Reshaping a minibinder against a bleomycin resistance protein

The surface that the binder covers on its target, a bleomycin resistance protein from Bacillaceae, is made mostly of loops, where aromatic rings and prolines lie among charged and polar side chains. The binder, a 93-residue miniprotein, meets it with its second and fourth helices.

Target sequence: MIIPIFRIFDIEKTHSFYIKYLGFKMDWKHQYEENMPFYFQVSLNDAVLHLSEHHGDSSPGSAIRIKINELKSYHSLLSEKEYSYSKPAVEKTPWGTIELTVIDPFSNKITFYEEIE

Starting binder sequence: HRRLTARERRRFARIFRRILREYVRRLGPRADDEQARYLAVFDASDAFYDALERDDEGGRLLRRNPYEVFAILYRAGKAFLAAAERRRRRRRQ

This is the structural model for those sequences.
């Protein structure tokens, strides 16, 4: 299992994007002391991410791909929600997938994809 | 290891704020874009650590007290973004 780390900076924007919009579960959060940066684990199905406000844990603007089932249904759920940064579309690729790309407030990118037989 | 003095903390905060103001100034009209402001904080943080490493005393203090330095940058970045949002709201009123 690989757990990517994304650089973030704003707890409320993080929660709005990952939890409220994308539907990730907040598994746990950690802050070593009051007024220190936060570190989070979030998950969606089998995908696990770490989100860090710490300088040096990750470079800004990282990108990952997440394989999921029923991508069009997931896109429909996202389309029912109001989120101000983008309205992603499902794209068909020449190599046999459909894909949906989102960009968080900190320029990290997630491409959800599903293989079509 | 020894904690940073109040003078050392104020010096680091002042240096970071100076760097951050320059990076945001470079954004020009994009300074109203929230995502651009976050990226400026990240770039200013990189620039701050680079500057500190080039200074003999700054580098020593950083290596001895990395978490206190993180806290200084974190608080200064949060304060900056809060002030930027207040200025944006006033322009809309």
């Amino acid at each position: 299992m690989i757990i990517p780390i994304f650089r973030i900076f704003d707890i409320e924007k993080t929660h709005s994007f990952y939890i409220k919009y994308l539907g990730f579960k907040m598994d746990w959060k950690h802050q070593y002391e009051e007024n220190m940066p936060f570190y989070f684990q979030v998950s969606l199905n089998d995908a696990v991410l770490h989100l860090s406000e710490h300088h040096g844990d990750s470079s800004p603007g990282s990108a990952i791909r997440i394989k999921i089932n029923e991508l069009k249904s997931y896109h429909s759920l996202l389309s029912e929600k109001e989120y101000s940064y983008s309205k992603p579309a499902v794209e068909k690729t020449p190599w046999g997938t459909i894909e949906l790309t989102v960009i968080d407030p900190f320029s990290n990118k997630i491409t959800f994809y599903e293989e079509i037989e | 290891h020894r904690r940073l003095t109040a003078r050392e903390r104020r010096r680091f905060a002042r240096i970071f704020r100076r760097i951050l103001r320059e990076y945001v100034r470079r954004l020009g009209p994009r300074a109203d874009d929230e995502q651009a402001r976050y990226l400026a904080v990240f770039d200013a943080s990189d620039a701050f650590y680079d500057a500190l490493e080039r200074d003999d005393e700054g580098g020593r203090l950083l290596r001895r007290n990395p978490y206190e330095v993180f806290a200084i940058l974190y608080r200064a970045g949060k304060a900056f973004l809060a002030a930027a949002e207040r200025r944006r709201r006033r322009r809309r009123q």

All structures here are computed, and every change in binding is a prediction rather than a measurement. Each trial mutates the best design so far, initially the starting binder, and is compared with it.

1. What happens on mutating glutamate 34 to aspartate and tyrosine 38 to leucine? Glu34 forms a salt bridge with the target's Lys13, close to the like-charged Asp10. Tyr38 hydrogen-bonds to that aspartate and lies against the target's Phe9, Pro105 and Phe106. The variant scores far below the starting design, and no reliable binding arrangement is predicted. Shorter reach at 34 or loss of the ring and hydroxyl at 38 could be responsible.

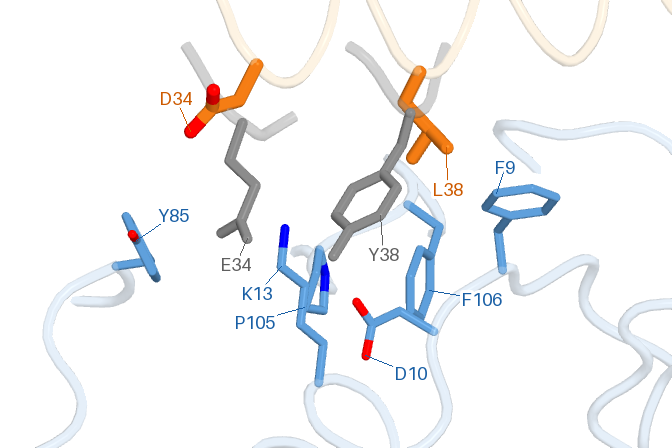
Glutamate 34 to aspartate and tyrosine 38 to leucine near the target's Phe9, Asp10 and Lys13, with old side chains gray, new ones orange and target residues blue. Dashes in these pictures mark polar contacts in a single prediction; the discussion ignores those that don't recur across predictions.

2. How does glutamate 34 to glutamine fare, removing the charge that faces the target's Lys13 and Asp10? The modelled interface deteriorates. Gln34 only grazes Lys13. The binder's Lys78 gains a salt bridge to the target's Asp10 but loses its bonds to Glu53 and the Phe9 backbone. The attraction to Lys13 seems to outweigh any repulsion from Asp10.

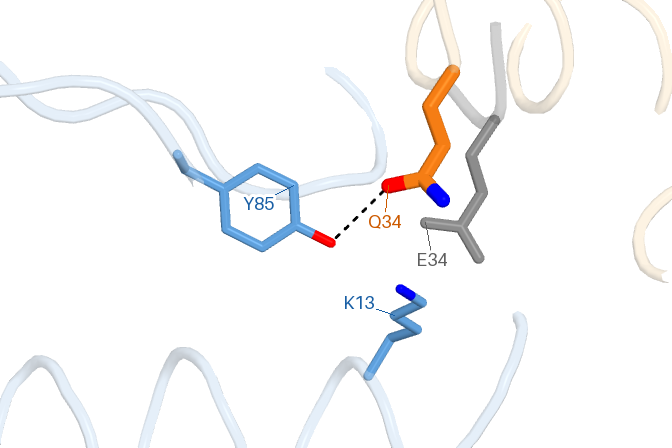
Glutamate 34 to glutamine beside the target's Lys13 and Tyr85.

3. What follows from glutamine 35 to glutamate together with lysine 78 to phenylalanine? Gln35 hydrogen-bonds to the backbone of the target's Asp104, while Lys78 pairs with the target's Glu53 and both touches Phe9 and bonds to its backbone. This pair scores far below the starting design, with no dependable placement on the target. Both mutations remove hydrogen-bond donors and make the binder more negative beside acidic residues, so either may be at fault.

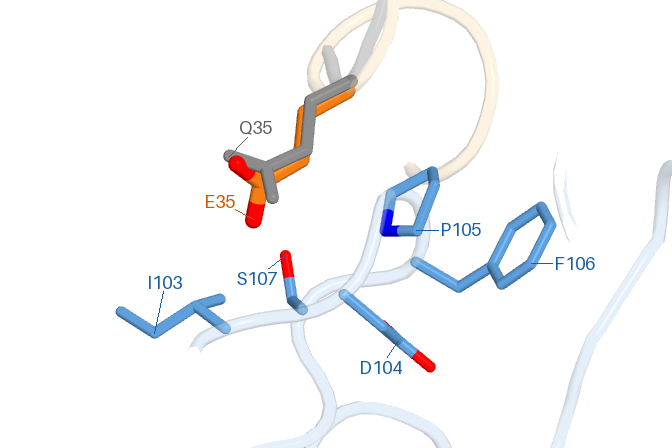
Glutamine 35 to glutamate, overlaid on the earlier design's pose, near the target's Asp104, Pro105 and Phe106.

4. What is the effect of tyrosine 74 to glycine? The tyrosine rests against the target's Phe9, Asn35, Met36 and Pro37 and hydrogen-bonds to Glu53. The design scores below the starting one. Gly74 scarcely reaches Phe9, and although the binder's Phe70 now meets the target's Glu53, Lys78 loses its salt bridge and backbone bond. The ring probably fills space that glycine leaves empty, and glycine also tends to loosen a helix.

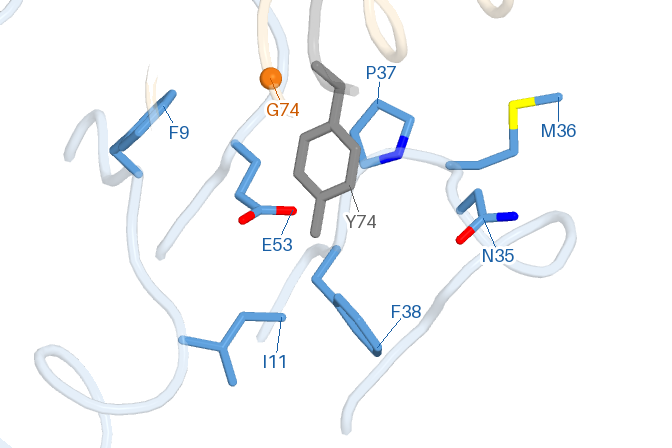
Tyrosine 74 to glycine among the target's Phe9, Asn35, Met36, Pro37 and Glu53.

5. What about tyrosine 38 to glycine with valine 41 to isoleucine? Both original residues touch the target's Phe9, and Tyr38 also reaches Asp10, Pro105 and Phe106. The modelled interface deteriorates sharply, leaving no trustworthy complex. An extra methyl group at 41 is unlikely to replace a whole ring, though the two effects cannot be separated.

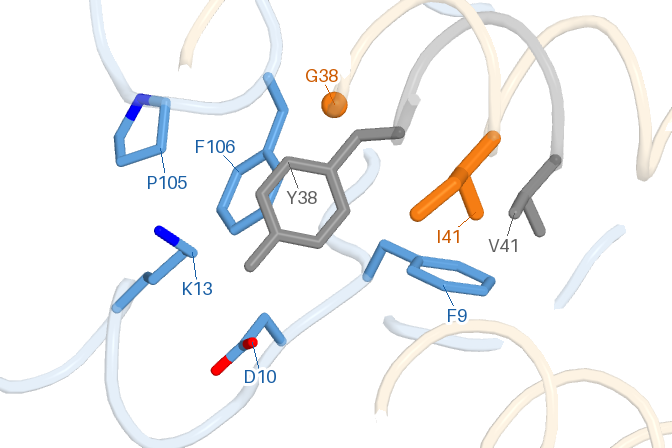
Tyrosine 38 to glycine and valine 41 to isoleucine near the target's Phe9, Asp10, Pro105 and Phe106.

6. How does tyrosine 38 to glycine do alongside lysine 78 to arginine? The original side chains both contact the target's Phe9, with Tyr38 bonding to Asp10 and Lys78 to Glu53. The result scores far below the starting design, and its position on the target is uncertain. Arginine keeps the charge, so suspicion falls on the missing tyrosine, shared with trials 1 and 5 but never tested alone.

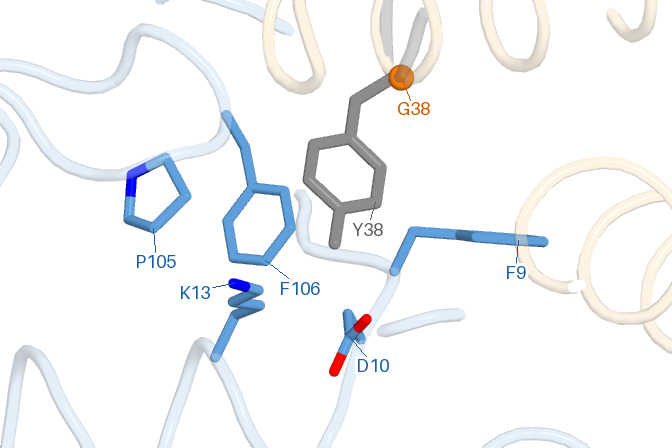
Tyrosine 38 to glycine, overlaid on the earlier design's pose, near the target's Phe9, Asp10 and Phe106.

7. What does phenylalanine 42 to arginine do? The ring sits against the target's Arg7, Ile8, Phe9, Pro60 and Phe106. The variant scores about level with the starting design, which stays in place. Arg42 keeps only Pro60. Meanwhile the binder's Tyr38 switches its hydrogen bond from the target's Asp10 to Lys13, Ser45 meets the target's His55, and Val41 leaves Phe9. These shifts may offset the lost packing.

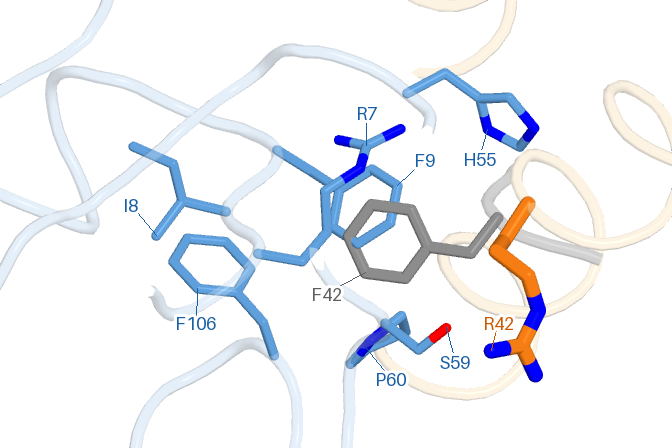
Phenylalanine 42 to arginine near the target's Arg7, Phe9, Pro60 and Phe106.

8. What comes of phenylalanine 70 to glutamate, where the ring only brushes the target's His54 and His55? The modelled interface improves greatly, and this becomes the best design so far. Glu70 lies against the target's Pro37 and His54, hydrogen-bonding to His54 and to the backbone of His55. A flexible hydrogen-bond acceptor apparently suits this polar loop better than a ring that cannot make such bonds.

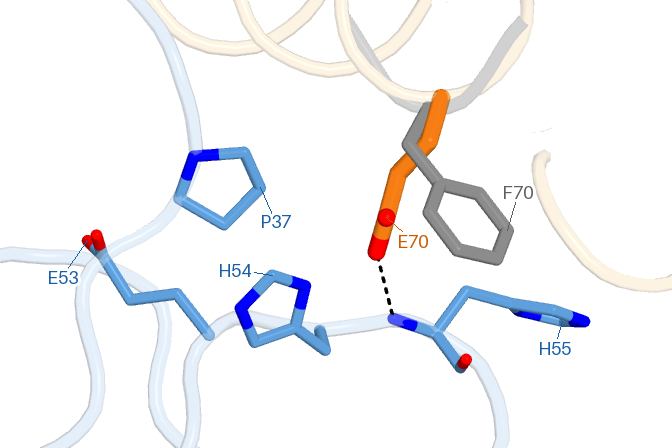
Phenylalanine 70 to glutamate beside the target's Pro37, His54 and His55.

9. What if glutamate 70 to alanine is combined with tyrosine 74 to tryptophan? Glu70 bonds to the target's His54 and His55, and Tyr74 covers Phe9 and Asn35 through Pro37 while bonding to Glu53. The pair scores far below the best design so far. Ala70 barely reaches Pro37, whereas Trp74 keeps the tyrosine's contacts and adds the target's Phe38. The lost glutamate bonds are the likelier cause, but a cost from the larger ring cannot be excluded.

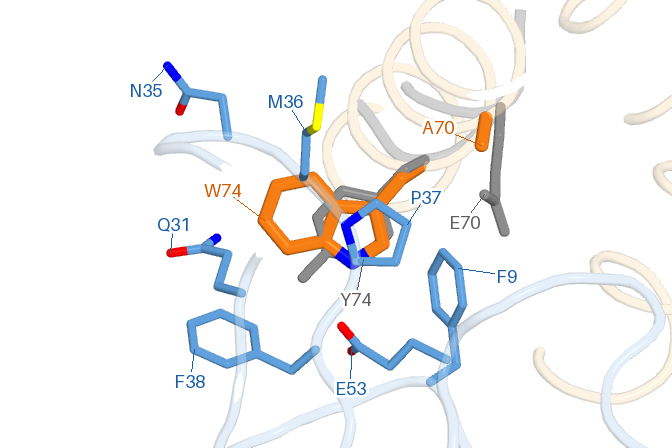
Tyrosine 74 to tryptophan and glutamate 70 to alanine near the target's Phe9, Pro37, Phe38 and Glu53.

10. How does tyrosine 67 to leucine compare, at a position touching the target's Tyr32 and Met36? The modelled interface is essentially unchanged, and the mutation is not kept. Leu67 touches the same residues, suggesting that a nonpolar side chain suffices without a ring or hydroxyl.

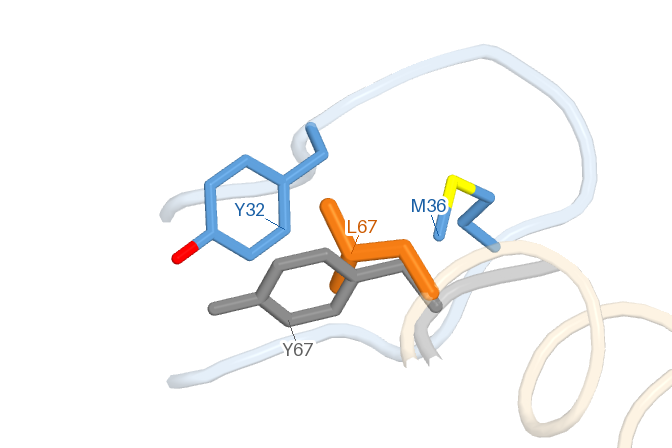
Tyrosine 67 to leucine beside the target's Tyr32 and Met36.

11. What results from phenylalanine 42 to tyrosine with arginine 75 to glutamine? Phe42 contacts the target's Arg7 through Phe9, Pro60 and Phe106, and Arg75 rests on the target's Asn35. The variant scores above the best design so far, and both mutations are carried forward. Tyr42 lies against the target's Phe9, His55 and Pro60 and hydrogen-bonds to Ser59, while Gln75 bonds to the Asn35 backbone. The binder's Tyr38 trades the target's Asp10 for Lys13, and Gln35 moves from the Asp104 backbone to that of Pro105. The added hydrogen bonds plausibly help, but neither mutation can be credited alone.

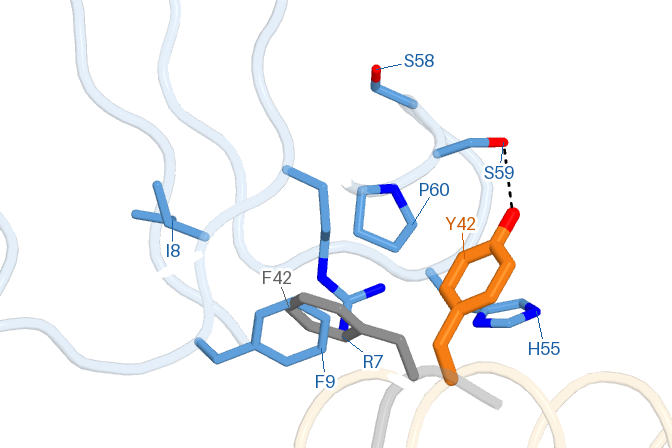
Phenylalanine 42 to tyrosine near the target's Phe9, His55, Ser59 and Pro60.

12. What happens with leucine 39 to glutamine and glutamate 68 to histidine? Leu39 leans on the target's Pro60, and Glu68 has no lasting target contact. The design scores about the same and is set aside. Gln39 only skims Pro60, and His68 the target's Glu33 and Met36. The binder's Tyr42 loses its bond to Ser59, while Glu70 regains one to the His55 backbone, so small losses and gains may cancel.

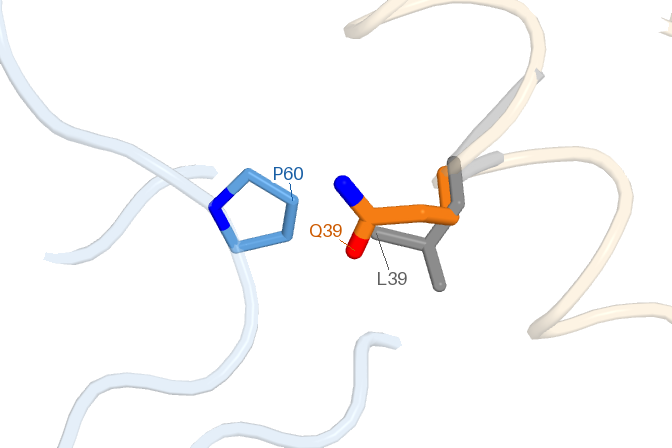
Leucine 39 to glutamine beside the target's Pro60.

13. What does glutamate 68 to histidine do alone, replacing a side chain with no regular partner on the target? The modelled interface holds steady, and Glu68 stays. His68 and the binder's Ala71 now touch the target's Met36, and Glu70 bonds to the His55 backbone. The contacts do not explain why no gain follows.

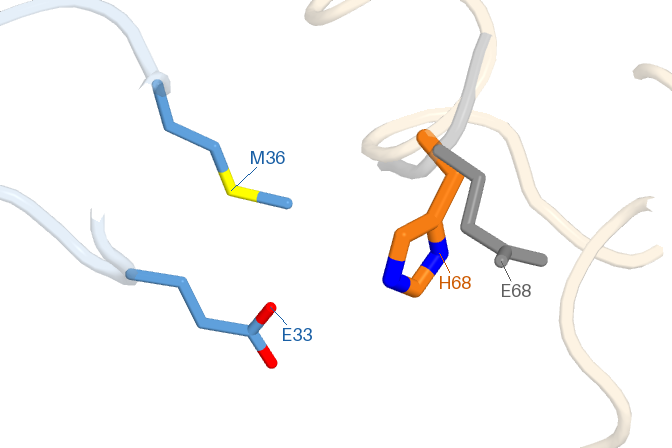
Glutamate 68 to histidine near the target's Glu33 and Met36.

14. How do serine 45 to glutamate and tyrosine 67 to leucine fare together? Ser45 touches the target's His55, and Tyr67 its Met36. The pair scores level with the best design so far and is not adopted. Glu45 forms a salt bridge with the target's Arg7 and a hydrogen bond to His55, and Leu67 keeps Met36. The binder's Tyr42 loses its bond to Ser59, which might offset the gains.

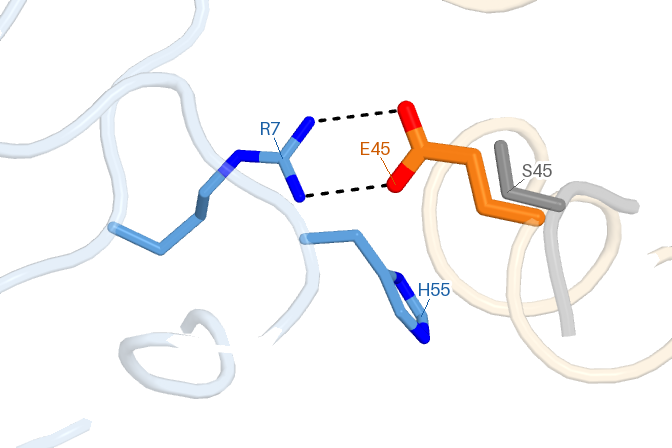
Serine 45 to glutamate beside the target's Arg7 and His55.

15. What about serine 45 to glutamate by itself, again at the contact with the target's His55? The modelled interface neither improves nor deteriorates appreciably, so Ser45 remains. Glu45 bonds to Arg7 and His55 as before, this time with Tyr42's bond intact, so that loss is not the whole explanation for trial 14. The cost of stripping water from the charged groups may cancel their attraction.

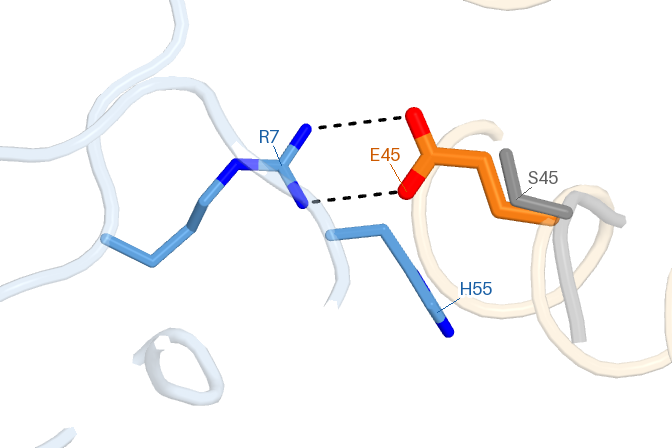
Serine 45 to glutamate as a single mutation near the target's Arg7 and His55.

16. What follows from arginine 3 to methionine, in a binder loop with no persistent target contact? The variant scores much the same and is not retained. Met3 finds no steady partner either, so the position probably contributes little to the interface.

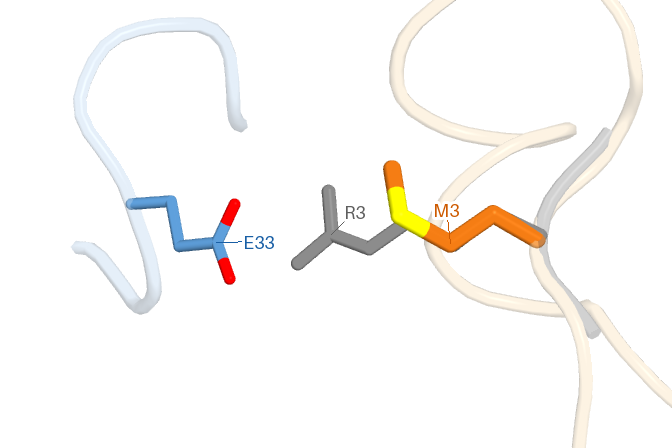
Arginine 3 to methionine, shown with the target's Glu33.

17. What is the effect of glutamate 70 to histidine? The glutamate rests on the target's Pro37 and hydrogen-bonds to His54. The modelled interface deteriorates, and Glu70 is kept. His70 makes no lasting contact, and new contacts of the binder's Tyr67 and Ala71 with the target's Tyr32 and Met36 do not compensate. Polarity alone seems insufficient, and the carboxylate's charge or geometry probably matters.

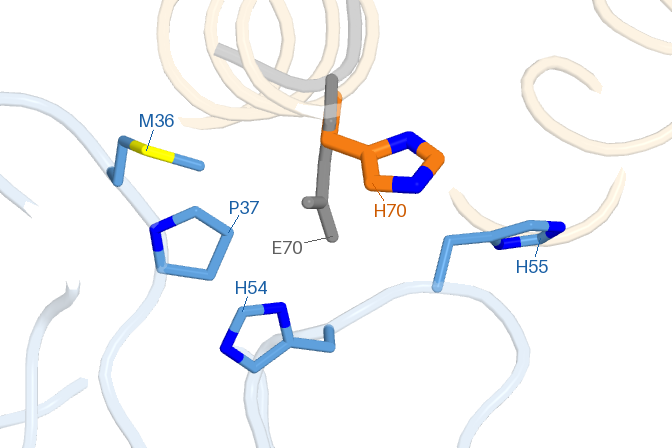
Glutamate 70 to histidine near the target's Pro37, His54 and His55.

The overall best design comes from trial 11 and carries phenylalanine 42 to tyrosine, phenylalanine 70 to glutamate and arginine 75 to glutamine. It scores far above the starting design, and its interface is predicted with confidence.

Final binder sequence: HRRLTARERRRFARIFRRILREYVRRLGPRADDEQARYLAVYDASDAFYDALERDDEGGRLLRRNPYEVEAILYQAGKAFLAAAERRRRRRRQ

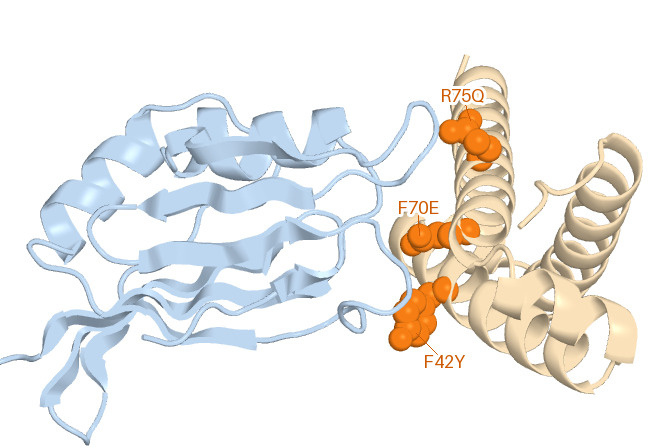
The whole final complex, with the target pale blue, the binder pale orange and the side chains that differ from the start as orange spheres.

For this target, the predictions favor aromatic packing flanked by well-placed polar groups. The clearest gain comes from glutamate at binder position 70, facing the target's His54, where phenylalanine and histidine both do less well. Binder position 34 favors a glutamate that reaches the target's Lys13. Position 74 favors a large ring over the target's Asn35 through Pro37, able to bond to Glu53. Tyr38, against the target's Phe9 and Phe106, also appears important, although it is only ever mutated in company. Tyr42 and Gln75 are favored as a pair, offering hydrogen bonds to the target's Ser59 and Asn35 backbone.

The predictions argue against glycine at binder position 38 or 74, neutralizing Glu34, replacing Glu70, and combining glutamate at 35 with phenylalanine at 78. The substitutions tried at binder positions 3, 39, 45, 67 and 68 make little difference, and position 45 shows that even a new salt bridge need not strengthen predicted binding.